# Antibody Fv variants against a family I36 peptidase inhibitor

The target was an actinomycete protein of peptidase inhibitor family I36. Its binding site comprised short stretches of strand and their neighbouring loops, one rich in glycine.

Target sequence: MKYRMAAAMALAAGTVLAGIASGPASASTAEDNERCQDATYPSVAFSHKVCVTFRGSGGANDVIRMNVNSFGRTGIGHWELFGPHGTISNSLDGEWKDRRHDWAGYQDSSFGDLWCAVFWRDGGGGSGYYRATPPVCVKSYYP

Starting Fv: VH: QITLKESGPTLVKPTQTLTLTCTVSGFSLTEYGVHWIRQPPGKALEWLGVIFSDDIKFYNAAFMSRLTITKDNSKNQVVLTMNNMDPVDTATYYCARVGRTSYALHYWGQGTLVTVSS VL: DIQMTQSPSSLSASVGDRVTITCKASQDIEKRLAWYQQKPGKAPKLLIYDASKRATGVPDRFSGSGYGTDFTFTISSLQPEDIATYFCQQEYHLPSTFGQGTKLEIK

In silico complex, binder last:
Amino acid sequence: MKYRMAAAMALAAGTVLAGIASGPASASTAEDNERCQDATYPSVAFSHKVCVTFRGSGGANDVIRMNVNSFGRTGIGHWELFGPHGTISNSLDGEWKDRRHDWAGYQDSSFGDLWCAVFWRDGGGGSGYYRATPPVCVKSYYP
Amino acid sequence: QITLKESGPTLVKPTQTLTLTCTVSGFSLTEYGVHWIRQPPGKALEWLGVIFSDDIKFYNAAFMSRLTITKDNSKNQVVLTMNNMDPVDTATYYCARVGRTSYALHYWGQGTLVTVSS
Amino acid sequence: DIQMTQSPSSLSASVGDRVTITCKASQDIEKRLAWYQQKPGKAPKLLIYDASKRATGVPDRFSGSGYGTDFTFTISSLQPEDIATYFCQQEYHLPSTFGQGTKLEIK
Repeated sequence: MKYRMAAAMALAAGTVLAGIASGPASASTAEDNERCQDATYPSVAFSHKVCVTFRGSGGANDVIRMNVNSFGRTGIGHWELFGPHGTISNSLDGEWKDRRHDWAGYQDSSFGDLWCAVFWRDGGGGSGYYRATPPVCVKSYYP
Repeated sequence: QITLKESGPTLVKPTQTLTLTCTVSGFSLTEYGVHWIRQPPGKALEWLGVIFSDDIKFYNAAFMSRLTITKDNSKNQVVLTMNNMDPVDTATYYCARVGRTSYALHYWGQGTLVTVSS
Repeated sequence: DIQMTQSPSSLSASVGDRVTITCKASQDIEKRLAWYQQKPGKAPKLLIYDASKRATGVPDRFSGSGYGTDFTFTISSLQPEDIATYFCQQEYHLPSTFGQGTKLEIK
């Protein structure tokens, strides 16, 4: 059962109000905070960046957006975004050159969880995909 | 019939550059990449790198400072260049291709032994 | 890099024996493992891919199993022509890596 997701605080009339749950007591509240991790690779000219947007709410710091940027020619294949509970999103197949993949939604997160992107390189001839690089990950933090 | 064949010099002096050519037949370099693997005498196979159909290259980090892989799609040739050869680089060098439905290396050239000695 | 540790490094067996070779990966590689046979002076020949699938034309006596980090290759009834060195290879991510090999001799 989900609790209310009131992003904007309903400011009680400018005085102290009782009867509204904990009201505006939490100053470190529902701000969105983006964190990114860069990856460069010694043997190639391309690089990647994965970014995760965290939203603090009710003492949680959960994931609401992820994206991955390919800088330079990564090649033919697709991106997988994943977290502690498995795959979140797969991009379309195609040529990845100066391109990004985005996901928006909601994922419960705990401190230390890893939120990752990995590129699946097309092996050719219908053979399937290689993992071309190690995953690039952003770690969940305390709010 | 899918074939790969390595060609080039069999004896190289230390510090010289090795150039090997893999000539392929029965498939297009625009569809499949070609991997390079070597095997020092009596030792394990070492993966060197790959050039994919779109010219993207991946190199083993241990060799990347002196290794280049290129290709010519119209000549069905993939070329390995390795600079600054040393006696420890003495090995049989293979080119190989993945299978139609798997990542395993289904097709191998016969290999060419390259000896690096003074 | 993913290290592949193969054992034993050599073994000797009689015709008709069951032979088992193992391969351990330094991290989870799911089923992305291949087994190769290499006879002296020849290129490697693929026997098993995806841990357990036989390549085309490979006799039924060759089999493989495993998932994750521990993999097994079996020859159910050794034949004289099976004298070779056998290698595992991980296909999980680049750079691809190989086990040191197991040299198999017939007694």

All complexes were computer models, so both the contacts and the binding outcomes are predictions, not measurements. Binder residues carry H: (heavy chain) or L: (light chain) and are numbered sequentially along each chain, while target residues have no prefix. Each mutant was compared with its parent, the best design at that point.

## The edges of the site and CDR-H2

L:R32→G was predicted to make the binder stick less tightly. In CDR-L1, the arginine had hydrogen-bonded to the backbone of target Y129. Glycine has no side chain to reach that far, which may explain the loss, although the mutant could not be placed reliably on the target.

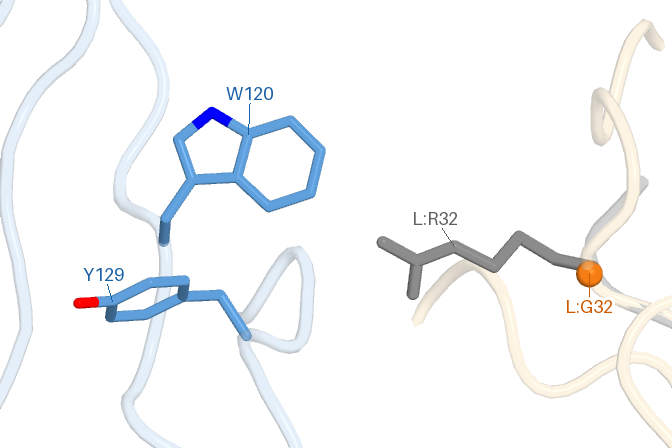
L:R32→G on the parent's pose near W120 and Y129, with the old side chain gray, the new residue orange and target residues blue. Each close-up shows one of several predicted models, with close polar atoms joined by dashes; the description keeps to bonds found in a majority of the models.

The binder with H:Y59→K/H:R100→Y was expected to bind less avidly than the parent. H:Y59 in CDR-H2 had rested against target S43, and H:R100 in CDR-H3 had shared a backbone-to-backbone hydrogen bond with S127. The new contacts were uncertain, and either mutation could have been responsible.

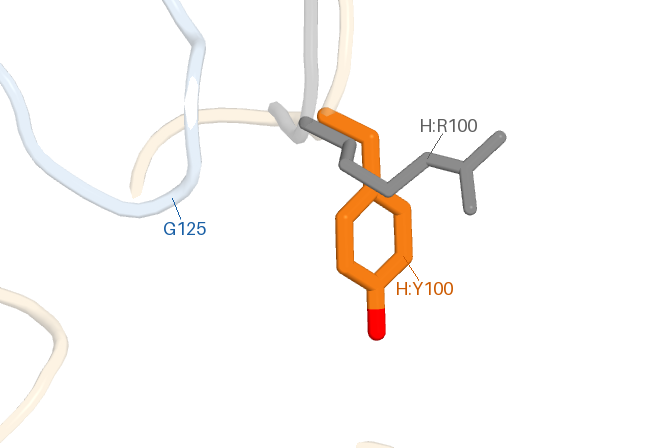
H:R100→Y on the parent's pose, near target G125.

With L:Y92→E, predicted binding suffered. This CDR-L3 tyrosine had both lain against target R131 and hydrogen-bonded to it. Glutamate might seem a natural partner for arginine, but no dependable pose emerged to support that pairing. The ring's broad surface was probably worth more than the added charge.

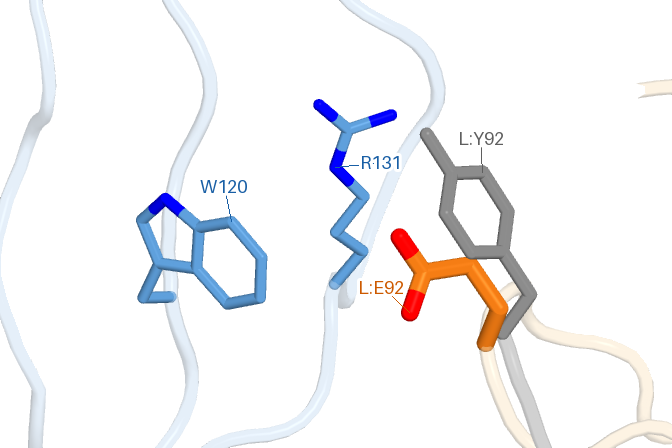
L:Y92→E on the parent's pose, near target W120 and R131.

Put simply, H:F58→R loosened the binder's predicted hold. The CDR-H2 phenylalanine had covered target F46 and A132, both nonpolar. The arginine's position was unresolved, but a charged group would plausibly be a poor match for such a patch.

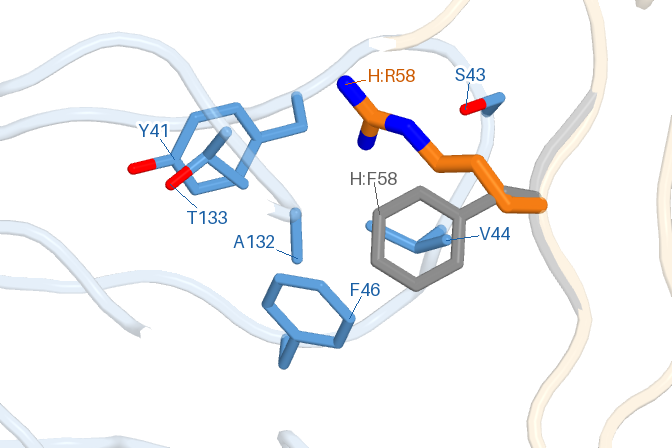
H:F58→R on the parent's pose, near target V44, F46 and A132.

The H:D54→Q mutant was expected to bind less avidly than the parent. In CDR-H2, the aspartate had formed a salt bridge with target R121, touched I76 and hydrogen-bonded to the I76 backbone, while its own backbone bonded to R73. Glutamine is neutral and longer, so it probably fitted this network poorly, though its contacts could not be established. The starting design remained the parent.

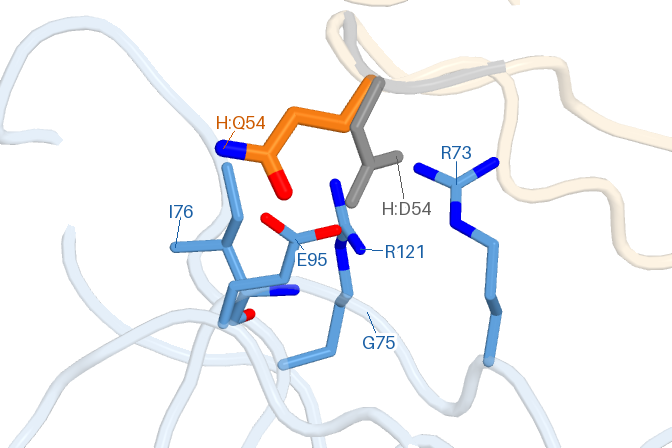
H:D54→Q on the parent's pose, near target R73, I76 and R121.

## CDR-H3 and the surrounding loops

With H:V98→M, predicted binding improved. The CDR-H3 valine had only grazed target G123, S127 and Y130, whereas the longer, flexible methionine settled against the Y130 ring, a plausible source of the gain. The pose also shifted: H:F58 met V44, and the H:Y59 backbone bonded to S43. In exchange, H:R100 lost its backbone bond with S127, and H:Y103 lost its packing with G128 and its bond to the Y129 backbone. This mutant became the parent.

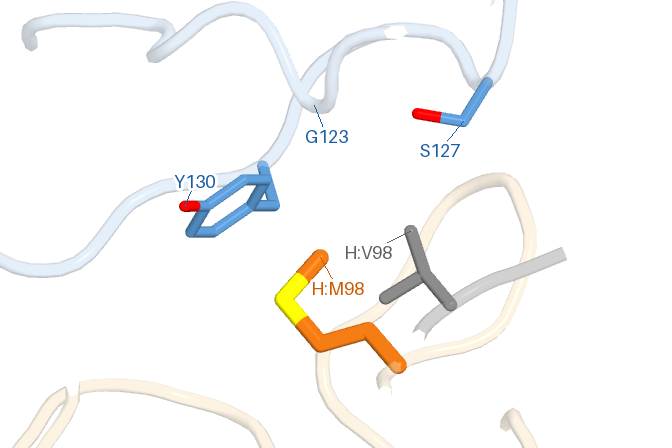
H:V98→M near target G123, S127 and Y130.

H:F58→Q/L:Y92→F was predicted to make the binder stick far less tightly. H:F58 had leaned on target V44, and L:Y92 had engaged R131 through packing and a hydrogen bond. The pair made one nonpolar contact residue polar and removed the other residue's hydroxyl. No trustworthy pose resulted, and the two costs could not be separated.

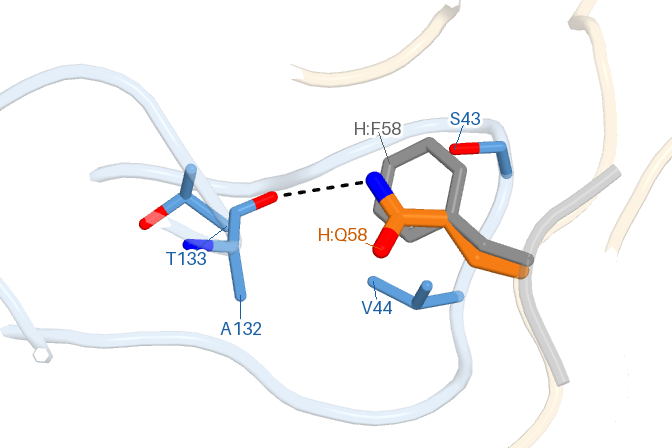
H:F58→Q near target S43, V44, A132 and T133.

The binder with L:D28→W was expected to bind far less avidly than the parent. This CDR-L1 aspartate had made no consistent contact with the target, and the tryptophan mutant had no well-defined placement. The contacts did not explain the drop.

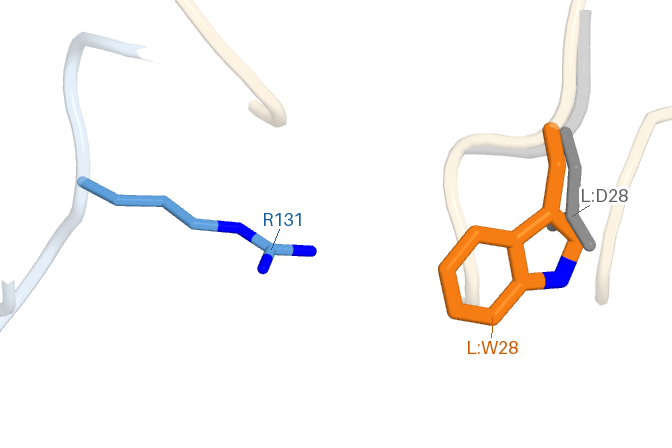
L:D28→W on the parent's pose, near target R131.

In the case of H:R100→D/H:T101→G, modelled binding suffered badly. H:R100 had lain against target S127, while H:T101 had skimmed the stretch from S127 to Y130. Reversing a charge and adding a flexible glycine may each have unsettled CDR-H3, but the model was too uncertain to show how.

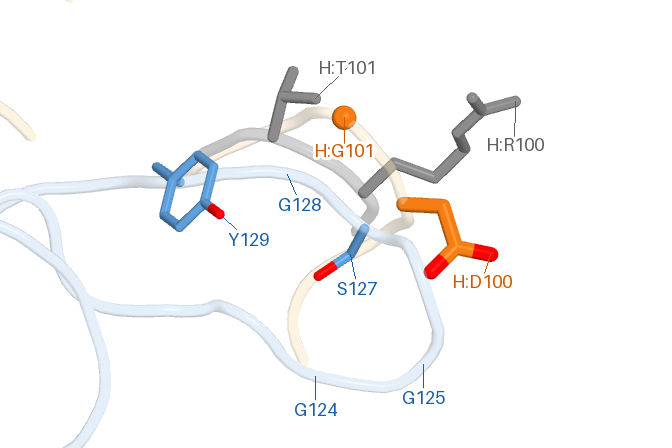
H:R100→D/H:T101→G on the parent's pose, near target G125, S127 and Y129.

H:E31→Y/H:D54→F greatly weakened the predicted hold on the target. H:E31 in CDR-H1 had only brushed target G123 to G125, whereas H:D54 had hydrogen-bonded with R73 and the I76 backbone. Neither new ring could be located with confidence. Losing the aspartate was the likelier cause, given the earlier glutamine result, but the pair did not isolate it.

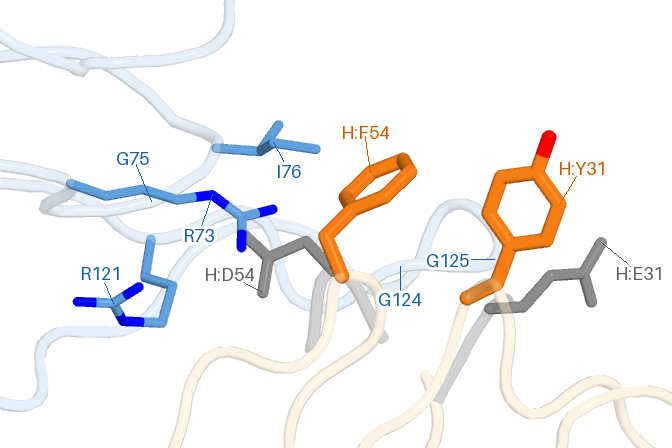
H:E31→Y/H:D54→F on the parent's pose, near target R73, I76, R121 and G125.

## Contacts along target S127 to A132

The binder with H:M98→V/H:Y103→N was expected to bind more avidly than the parent. Both old CDR-H3 side chains had rested on target Y130. In a shifted pose, the valine lay against S127, while the asparagine touched S127 and Y130 and hydrogen-bonded to S127 and the Y129 backbone. H:H35 gained a hydrogen bond to Y130, H:F52 reached G123 and H:I56 reached G75. The H:Y59 bond to S43 disappeared, as did the L:E30 salt bridge and an L:Y92 hydrogen bond to R131.

This mutant became the parent. With valine restored, it differed from the start only by H:Y103→N, which therefore accounted for its advantage over that design. A small amide probably suited the serine and exposed backbone here better than a bulky ring.

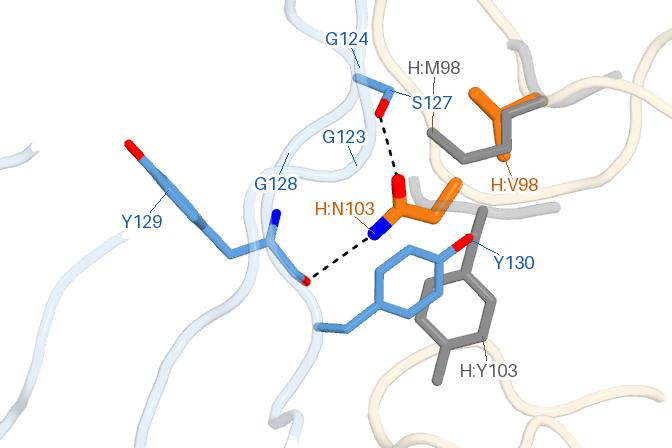
H:M98→V/H:Y103→N near target S127, Y129 and Y130, with the parent laid onto the mutant's pose.

With L:L94→E, computed binding fell sharply. The CDR-L3 leucine had nestled against target Y130 and A132 while pairing its backbone with that of R131. The mutant found no convincing pose, perhaps because burying a carboxylate against these side chains would be costly.

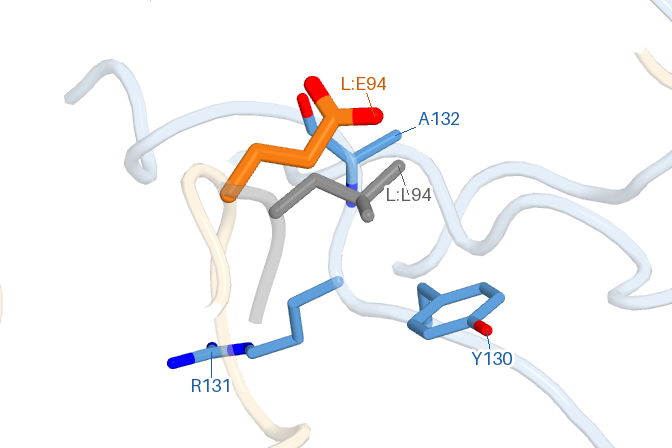
L:L94→E on the parent's pose, near target Y130, R131 and A132.

Put simply, H:V98→E/H:T101→V made the modelled binder stick far less tightly. H:E98 traded the valine's packing on target S127 for a hydrogen bond to Y130, and H:N103 also lost its packing against S127. H:V101, like the threonine, scarcely reached G126 and S127. The new bond may not have repaid the cost of a charge where nonpolar valine and methionine had served, though an effect of H:T101→V could not be excluded.

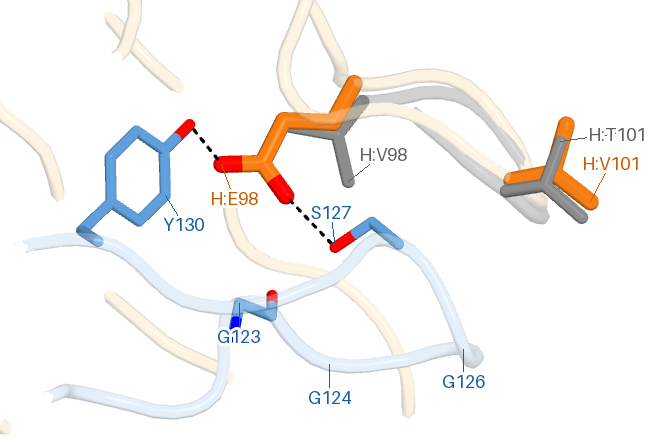
H:V98→E/H:T101→V near target G126, S127 and Y130.

The binder with H:N103→D/L:E91→M was expected to bind much less avidly than the parent. H:N103 had hydrogen-bonded to target S127 and the Y129 backbone, while L:E91 in CDR-L3 had made only glancing contact with Y129 and Y130. Aspartate keeps asparagine's shape but loses its side-chain hydrogen-bond donor and adds a charge. That could explain the result, but the pose was unreliable and the methionine may have contributed.

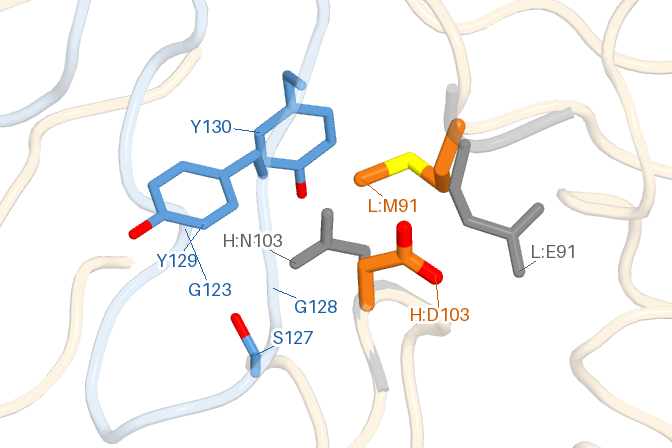
H:N103→D/L:E91→M on the parent's pose, near target S127, Y129 and Y130.

## The light-chain rim and the heavy-chain loops

As for L:D28→W/L:E91→Y, predicted binding improved, and both mutations were carried forward. L:W28 had no lasting target contact, just like the aspartate, and L:Y91 only grazed Y129 and Y130, as the glutamate had. These contacts left the gain unexplained. L:D28→W alone had done badly, which hints that the tyrosine helped, but that test used a different parent.

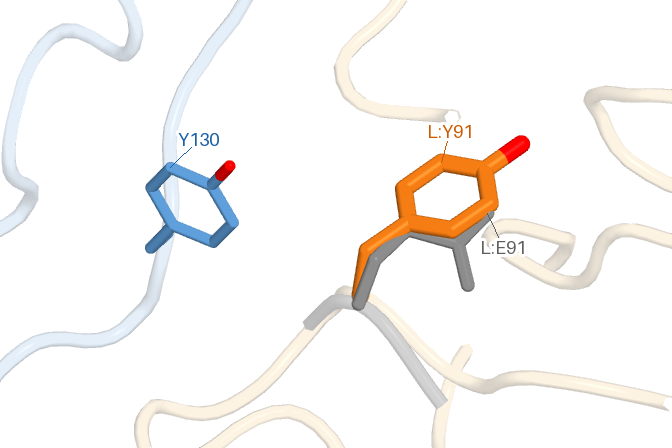
L:E91→Y near target Y130.

H:I56→Y/H:N103→F was predicted to loosen the binder's grip greatly. H:I56 in CDR-H2 had sat against target R73 and G75. H:N103 had touched S127 and Y130, bonding to S127 and, in this parent, the G128 backbone. A phenylalanine side chain cannot make those bonds, and a tyrosine at H:56 may have crowded its neighbours. With no clear pose, neither could be singled out.

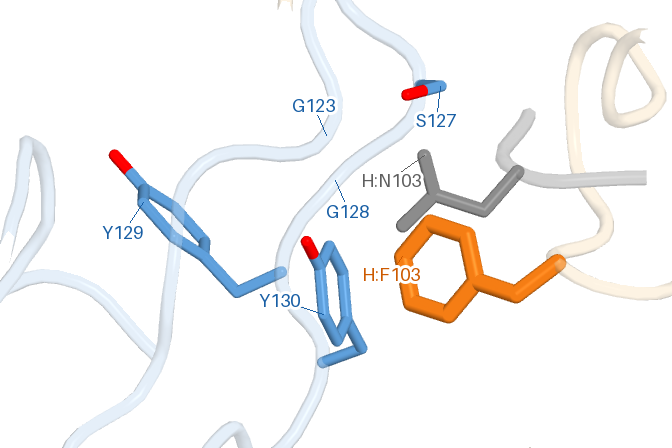
H:N103→F near target S127, G128, Y129 and Y130.

The binder with H:R100→E was expected to bind far less avidly than the parent. The arginine had made only faint contact with target G125 to S127, and the mutant's placement was doubtful, so direct contacts did not account for the loss. The charge reversal may have altered the shape or electrostatics of CDR-H3.

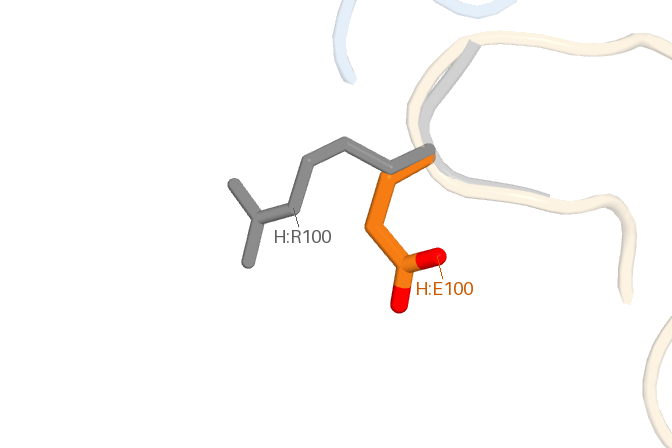
H:R100→E on the parent's pose.

## The interface as a whole

The best design overall carried H:Y103→N/L:D28→W/L:E91→Y relative to the start. It was predicted to bind far better than the starting Fv, although confidence in its modelled interface was only moderate.

Final Fv: VH: QITLKESGPTLVKPTQTLTLTCTVSGFSLTEYGVHWIRQPPGKALEWLGVIFSDDIKFYNAAFMSRLTITKDNSKNQVVLTMNNMDPVDTATYYCARVGRTSNALHYWGQGTLVTVSS VL: DIQMTQSPSSLSASVGDRVTITCKASQWIEKRLAWYQQKPGKAPKLLIYDASKRATGVPDRFSGSGYGTDFTFTISSLQPEDIATYFCQQYYHLPSTFGQGTKLEIK

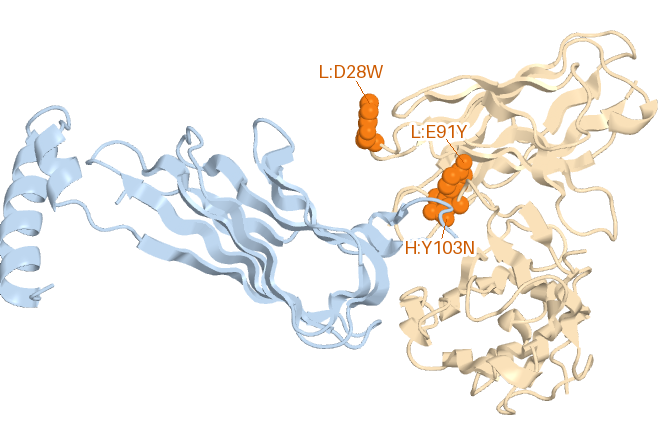
The final complex, with the target pale blue, the binder pale orange and side chains that differ from the start as orange spheres.

The predictions favored a binder that surrounded target Y130 and hydrogen-bonded to the glycine-rich loop beside it. In the heavy chain, this meant a small neutral amide at H:103 and a nonpolar residue at H:98, with H:H35 and H:F52 also meeting Y130. CDR-H2 did best with aspartate at H:54, facing R121, and phenylalanine at H:58, against V44. In the light chain, the models preferred leucine at L:94, against Y130 and A132, and tyrosine at L:92, which finally lay on W120. Both paired their backbones with R131. L:W28 and L:Y91 were supported only as a pair.

The predictions argued against placing charges at the packing positions H:58, L:92 and L:94, cutting L:R32 back to glycine, or making H:100 acidic. With less certainty, because the evidence came from double mutants, they also disfavored acidic residues at H:98 and H:103.